User: The target is Peptidase M15A C-terminal domain-containing protein, from a hydrothermal vent metagenome.

Target sequence: MSLIFFKMDEFVCGCGCGRNEIDPGFVAILDKIRTTYYDRPLVVTSGYRCPEWDKKVGGKGNHPTGSAVDMLVSKGTNMYDFTQACFAMGIPRVIVYRDKPHIHIDTVADKPKGVFVL

Starting nanobody, numbered sequentially like the target: EVQLVESGGGLVQPGGSLRLSCAASGRSISDLNMAWFRQAPGQEREFVAGIVTSLDTTLYADSVRGRFTNSRDNSKNTLYLQMNSLRAEDTAVYYCAAVDEDRVRNIQAGISWDYWGQGTLVTVSS

Predicted complex (target, then binder):
């Protein structure tokens, strides 16, 4: 994999199981966003989640697909620019949280396109 | 080499408060990303709160957001966790963790952290 910024091990499940089924094609999209469109630091807060961990943390099955990621992006200008970069790369789904410092993006199949606020 | 020593654990009633400290040595905490994890008996270690130094940003687990506050005192080279409104489910051994500030990793994953303290026990019981 010819990634410039991200490494695959950044996406390992947070529960300690060691599993990492992140989709390499999804990571390539993230790397392109970081290197070409956004060009600012991006820190993964959650990548792949095993099904058991996803359920425990209240997930809805997105992260177990390997096609979802949560990243630290400050609200305001950085979030505007990051979401613009995501749309340029065809990311169909963005979740913004009122009270959290991260943003969720995914390319999970069979889910509605949109920007959602939680 | 970075060494981390937690303190401040103890027995407290539900609704009570505790402040945990993690004293670091060997490196300045300004050069580290730092986090708190906890592990209850029979449970997997879970993320509690983490500071990403380069972004000056703290992330909290949903279960503690609004009740716990992460902070640092660089002059004492110490990370703090203020725990308020404690509940029985907060009972666990709490661990301080650190990694070089320039490493960009999944901050909620325990494998992302290179340095660990010995832990301090927090018991919330009526």
């Amino acid at each position: 994999m010819s990634l410039i910024f991200f490494k695959m091990d950044e996406f390992v499940c947070g529960c300690g199981c060691g599993r990492n089924e992140i989709d390499p094609g999804f990571v390539a999209i993230l790397d392109k966003i970081r290197t070409t469109y956004y060009d600012r630091p991006l820190v993964v807060t959650s990548g792949y989640r095993c099904p058991e961990w996803d359920k425990k943390v209240g997930g809805k099955g997105n992260h177990p697909t390997g096609s979802a990621v949560d990243m630290l992006v400050s609200k305001g200008t950085n979030m505007y620019d990051f979401t613009q970069a995501c749309f340029a790369m065809g990311i169909p789904r963005v979740i913004v949280y009122r009270d959290k410092p991260h943003i969720h993006i995914d390319t999970v199949a069979d889910k509605p396109k949109g920007v959602f606020v939680l | 080499e970075v060494q981390l020593v937690e303190s401040g654990g103890g027995l407290v009633q539900p609704g009570g408060s505790l402040r945990l400290s993690c004293a670091a040595s060997g490196r300045s905490i300004s050069d580290l990303n730092m986090a708190w994890f906890r592990q209850a008996p029979g449970q997997e270690r879970e993320f509690v709160a983490g500071i990403v130094t380069s972004l000056d940003t703290t992330l909290y687990a949903d279960s503690v957001r609004g009740r716990f506050t992460n902070s640092r005192d660089n002059s004492k080279n110490t990370l703090y966790l203020q725990m308020n409104s404690l509940r029985a489910e907060d009972t666990a051994v709490y661990y301080c963790a650190a990694v070089d500030e320039d490493r960009v990793r999944n901050i909620q994953a325990g494998i992302s952290w290179d340095y660990w303290g010995q832990g301090t026990l927090v018991t919330v019981s009526s």

Reply: All the structures and binding effects that follow are predicted by computer, not measured in a laboratory.

User: The first step is T57F/Q108H on the binder. What happens?

Reply: T57, in CDR2, rests against target L72 and P101, while Q108, in CDR3, hydrogen-bonds to the backbone of target T45. Predicted affinity falls, and the variant cannot be placed reliably on the target. Phenylalanine may be too bulky, or histidine may miss the bond that glutamine makes, but the pair leaves this unresolved. The starting design remains the incumbent, the best so far.

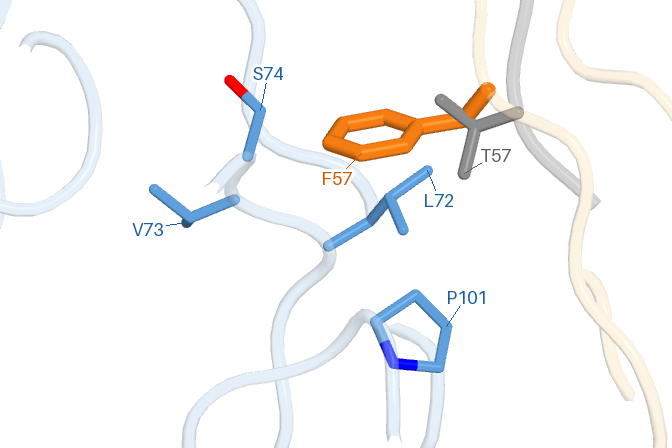
T57F beside target L72, V73, S74 and P101, with the old side chain gray, the new one orange and target residues blue. Each close-up shows one of several predicted models, with close polar atoms joined by dashes; a bond that most other predictions lack is treated as absent in the text.

User: What about V104T/A109L?

Reply: Both are in CDR3, where V104 lies against target V43 and A109 only grazes target V12, C13 and G14. Predicted affinity rises sharply, making this the incumbent. L109 settles against target E10 and V12, while T104 just brushes V43. Binder R105 gains contact with target K7, and binder N106 gains target T45 but loses its hydrogen bond to the V12 backbone. Leucine plausibly covers surface that alanine cannot reach, though neither edit can be credited alone.

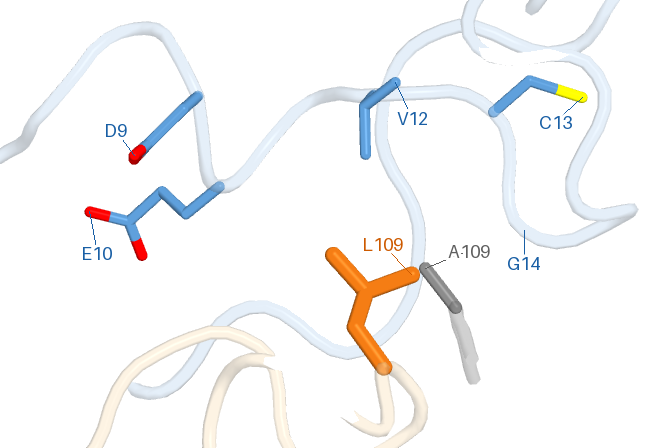
A109L with target D9, E10, V12, C13 and G14.

User: And D102S?

Reply: This CDR3 aspartate has no lasting contact with the target. Predicted affinity is essentially unchanged, so the incumbent stays. Serine makes no consistent contact either, suggesting that the charge here matters little.

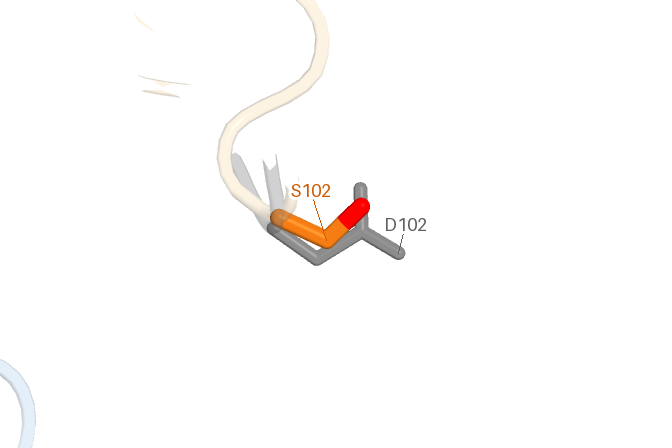
D102S, with no target residue near enough to be drawn.

User: What if the step is D102S/R105Y?

Reply: D102 is still free of the target. R105, also in CDR3, hydrogen-bonds to the backbone of target F5 and touches E10 and K7, whose positive charge it shares. The pair is superior by the score and becomes the incumbent.

The binder shifts, and Y105 lies against target V43, forming backbone-to-backbone hydrogen bonds with L42 and V44. S102 skims target R34 and P41. Binder R103 gains a salt bridge to target E10, albeit near K7, and binder T104 reaches target F5. Binder T57 and N106 lose contact with target P101 and T45, respectively. Since D102S alone is neutral, tyrosine probably drives the gain by letting the loop pair with the target's strand edge.

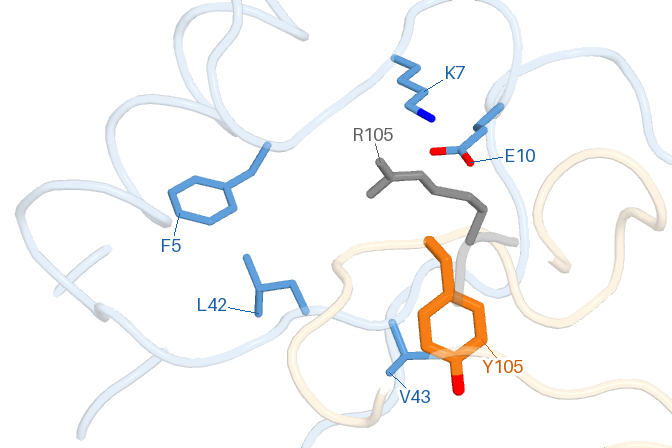
R105Y with target F5, K7, E10, L42 and V43.

User: How does S112Y fare?

Reply: S112, in CDR3, sits against target E10 and hydrogen-bonds to it. The edit is expected to hurt badly and is dropped. No dependable binding arrangement emerges. Tyrosine keeps a hydroxyl but holds it much farther out, so it probably loses the bond and crowds the site.

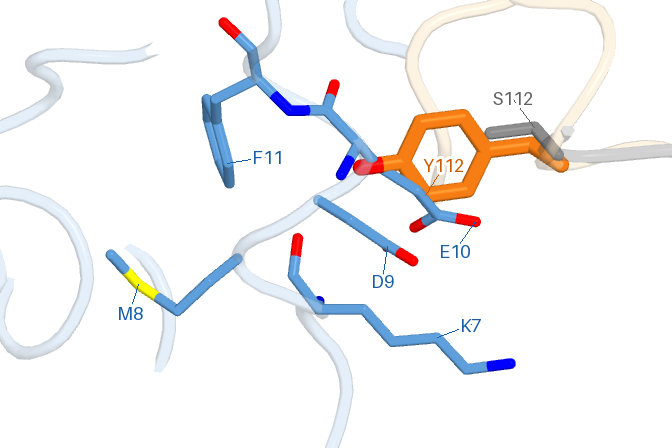
S112Y laid onto the earlier design's pose, with target K7, M8, D9, E10 and F11.

User: What does L109Y do?

Reply: Binder L109 nestles against target E10 and V12. Predicted affinity falls steeply, so leucine stays. The variant's position on the target is uncertain, but a long, rigid ring may simply not fit where leucine does.

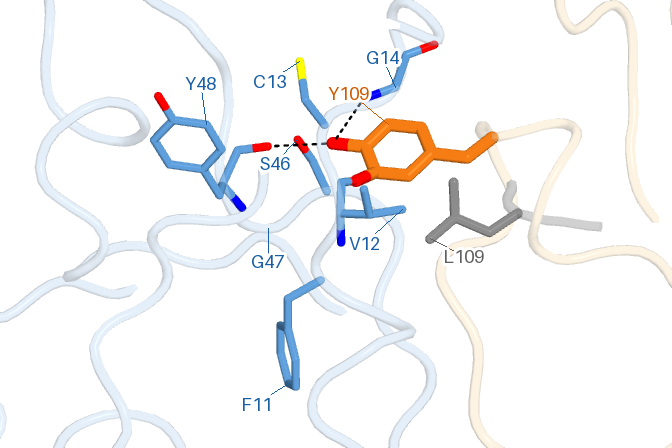
L109Y with target F11, V12, C13, G14, S46, G47 and Y48.

User: And L109M?

Reply: This replaces the same leucine beside target E10 and V12. It is inferior by the score, though less severely than tyrosine, and is not kept. Methionine touches the same two residues, so the contacts do not explain the difference. Perhaps leucine's branched shape fits more snugly than a flexible chain.

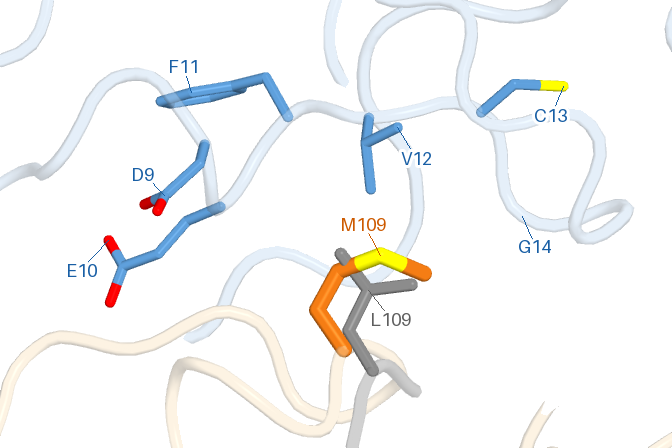
L109M with target D9, E10, F11, V12, C13 and G14.

User: What comes of R103N?

Reply: R103, in CDR3, forms a salt bridge with target E10 while lying near the like-charged K7. Predicted affinity falls a long way, and the incumbent holds. Asparagine finds no stable partner and the binder shifts, pulling its T104 away from target F5, F6 and R34. New contacts, including a salt bridge from framework D62 to target K100, do not compensate. Arginine's reach and charge probably anchor the loop, outweighing any repulsion from K7.

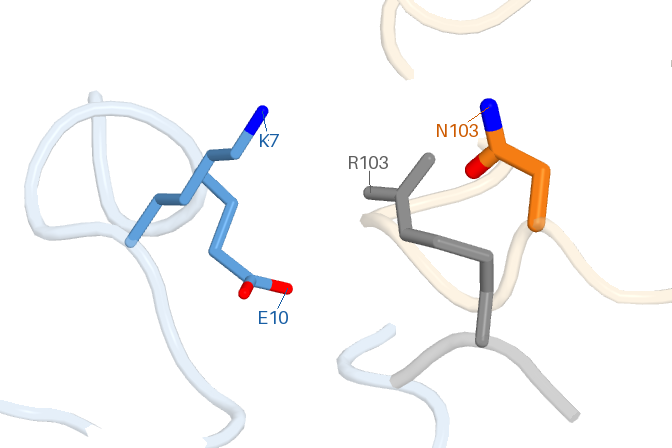
R103N with target K7 and E10.

User: How about V52T/Y105G?

Reply: V52, in CDR2, and Y105 both touch target V43, and Y105 also pairs with the backbone of target L42 and V44. The variant is far inferior by the score and is discarded. It has no trustworthy placement. Threonine brings polarity to a hydrophobic contact, while glycine removes the ring and loosens the backbone, so either could be responsible.

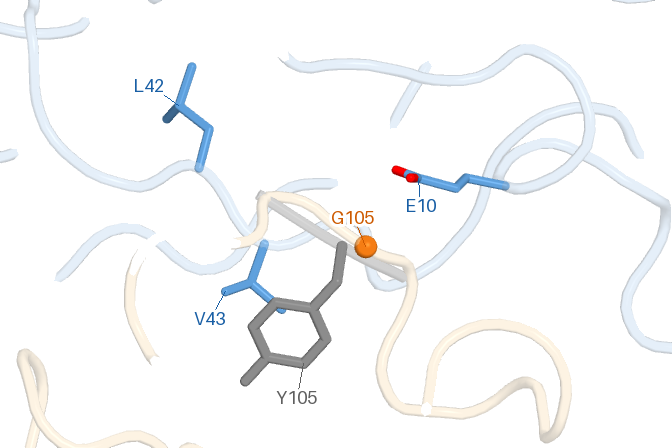
Y105G with target E10, L42 and V43.

User: What is the effect of L55A?

Reply: L55, in CDR2, leans on target L72. The edit is expected to help and joins the incumbent. Alanine makes only glancing contact with target L72 and S74, so added contact does not account for the gain. The smaller side chain may let the rest of the binder seat more comfortably.

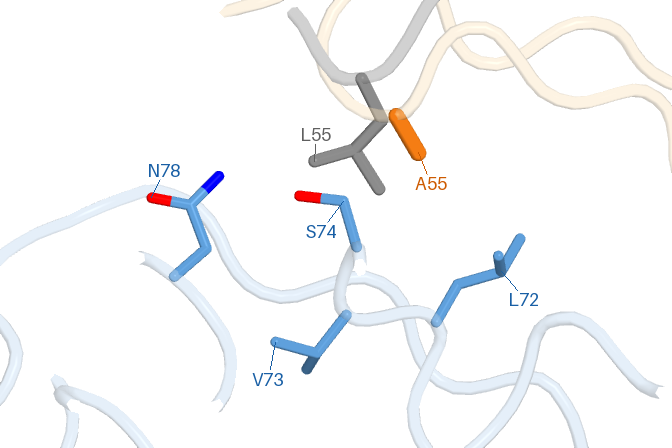
L55A with target L72, V73, S74 and N78.

User: And Y105F?

Reply: Binder Y105 covers target V43 and makes backbone hydrogen bonds with L42 and V44. Predicted affinity rises, and F105 is carried forward. All those contacts persist, so they offer no direct explanation. The tyrosine hydroxyl has no evident partner, and removing it may suit the nonpolar surface of V43.

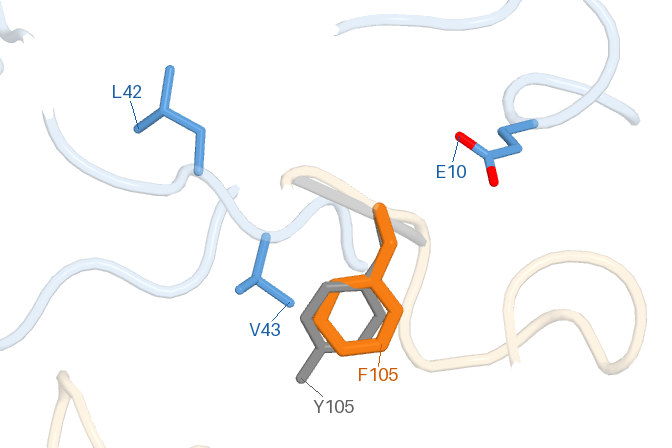
Y105F with target E10, L42 and V43.

User: What happens with R103W/I107L?

Reply: R103 bridges to target E10, close to K7. I107, also in CDR3, contacts target V43 and T45 and pairs with the V44 backbone. Together the edits are expected to hurt greatly, and neither is kept. The modelled complex is too uncertain to read. Tryptophan cannot form the salt bridge, echoing R103N, though leucine's different branching may contribute too.

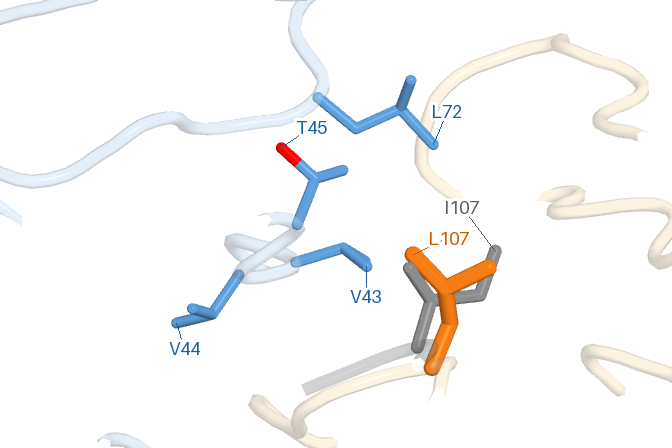
I107L with target V43, V44, T45 and L72.

User: What about I107F by itself?

Reply: The isoleucine sits over target V43 and T45, with its backbone bonded to V44. Predicted affinity falls heavily, leaving the incumbent in place. Phenylalanine keeps all these contacts, and binder A55 and L59 even gain contact with target L72 and P101, respectively. The loss is therefore not apparent from the contacts, although isoleucine's shape may suit this strand pairing better than a flat ring.

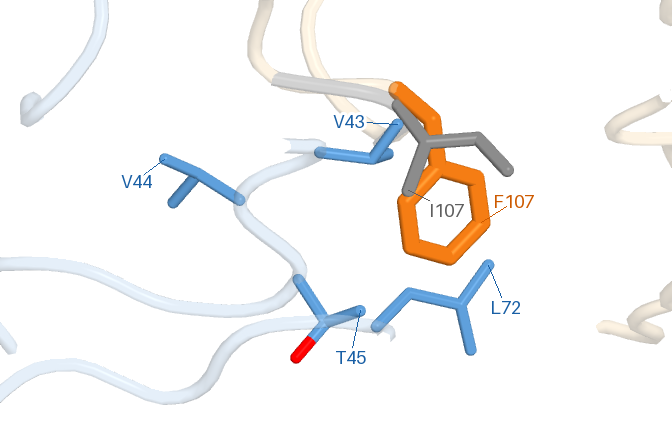
I107F with target V43, V44, T45 and L72.

User: How does R103H/F105D compare?

Reply: R103 supplies the salt bridge to target E10, while F105 covers target V43 and pairs with L42 and V44. This variant is much inferior by the score and is set aside. No convincing pose is found. Histidine is shorter than arginine and mostly uncharged, and aspartate would put a negative charge by hydrophobic V43 and acidic E10. Both are plausible causes.

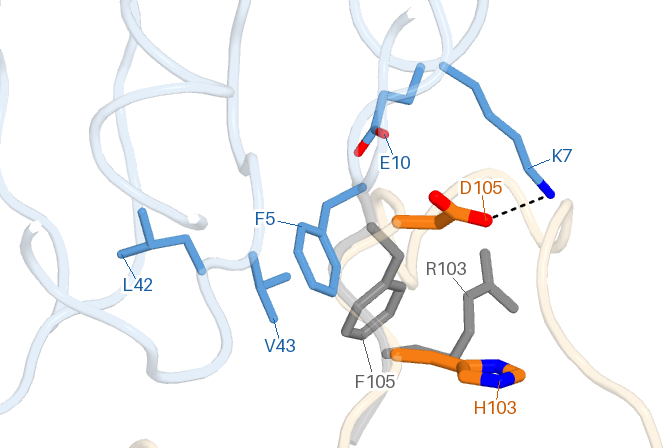
R103H/F105D with target F5, K7, E10, L42 and V43.

User: And T104P/I107V?

Reply: Binder T104 now touches target F5, F6 and L42, and hydrogen-bonds to R34 and the L42 backbone. I107 contacts target V43 and T45 and bonds to V44. Predicted affinity falls markedly, so the incumbent stands.

P104 retains only F5, and V107 only the V44 backbone bond. The binder also loses the R103 salt bridge, the F105 bond to target L42 and the I111 contact with target D9, despite a few gains such as an F105 backbone bond to target E10. Proline lacks both a hydroxyl and a backbone NH, and valine has less reach, so both may weaken the loop's hold.

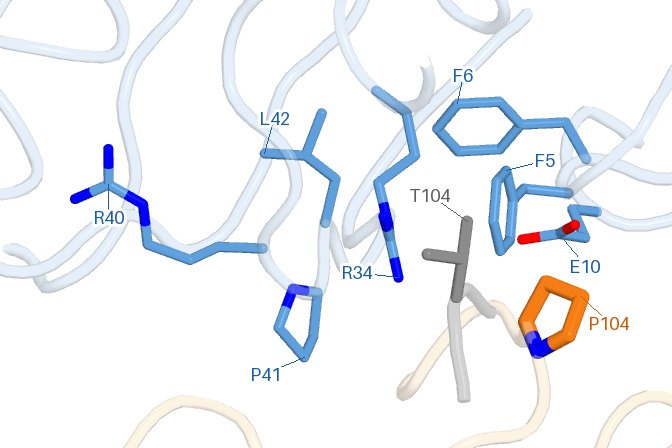
T104P with target F5, F6, E10, R34, R40, P41 and L42.

User: What does T104S/F105I give?

Reply: T104 sits among target F5, F6 and L42, bonding to R34 and the L42 backbone, and F105 lies on target V43 with backbone bonds to L42 and V44. The pair is expected to hurt considerably and is not adopted. S104 keeps F5, F6 and the backbone bond but loses the R34 bond and its snug contact with L42. I105 preserves phenylalanine's contacts, while binder S112 no longer rests against target E10. Threonine's methyl may orient its hydroxyl, but the loss of the ring could matter as well.

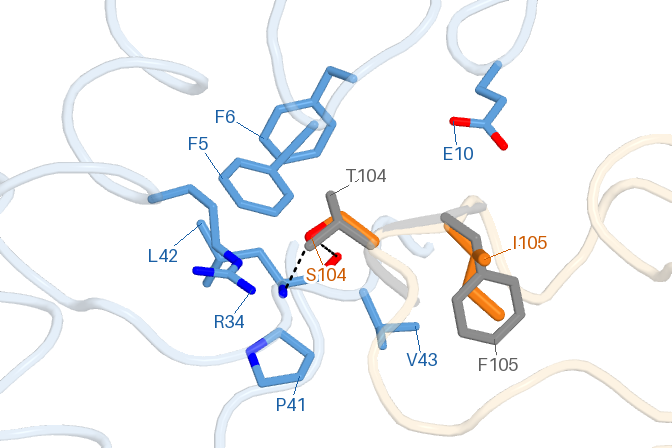
T104S/F105I with target F5, F6, E10, R34, P41, L42 and V43.

User: Which design is best overall?

Reply: It is the incumbent carrying L55A/D102S/V104T/R105F/A109L. Its predicted affinity is far above that of the start, and its interface is modelled with confidence.

Final sequence: EVQLVESGGGLVQPGGSLRLSCAASGRSISDLNMAWFRQAPGQEREFVAGIVTSADTTLYADSVRGRFTNSRDNSKNTLYLQMNSLRAEDTAVYYCAAVDESRTFNIQLGISWDYWGQGTLVTVSS

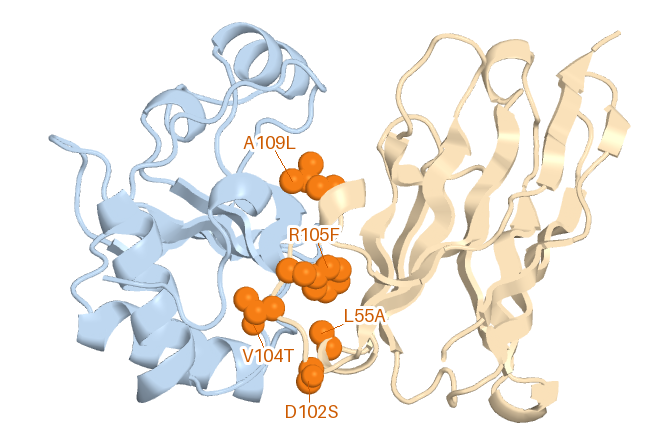
The whole final complex, with the target pale blue, the binder pale orange and side chains that differ from the start as orange spheres.

User: What does this target want from a binder?

Reply: The predictions favor a CDR3 that runs along target L42 to T45, with backbone pairing from binder positions 105 and 107 and a hydrogen bond from Q108. Phenylalanine at 105 and isoleucine at 107 cover target V43, supported by V52 in CDR2. Threonine at 104 combines nonpolar contact at target F5, F6 and L42 with a hydrogen bond to R34.

Around target E10, they favor a long, positive arginine at binder 103, a small hydrogen-bonding serine at 112 and leucine at 109, with N106 adding a bond to the E10 backbone. Alanine is preferred to leucine at 55, while 102 accepts aspartate or serine.

They argue against losing the salt bridge at 103, putting aromatic rings at 107, 109 or 112, or using methionine at 109. Proline or serine at 104, and glycine, aspartate or isoleucine at 105, also look unfavorable, though these appear only alongside other edits.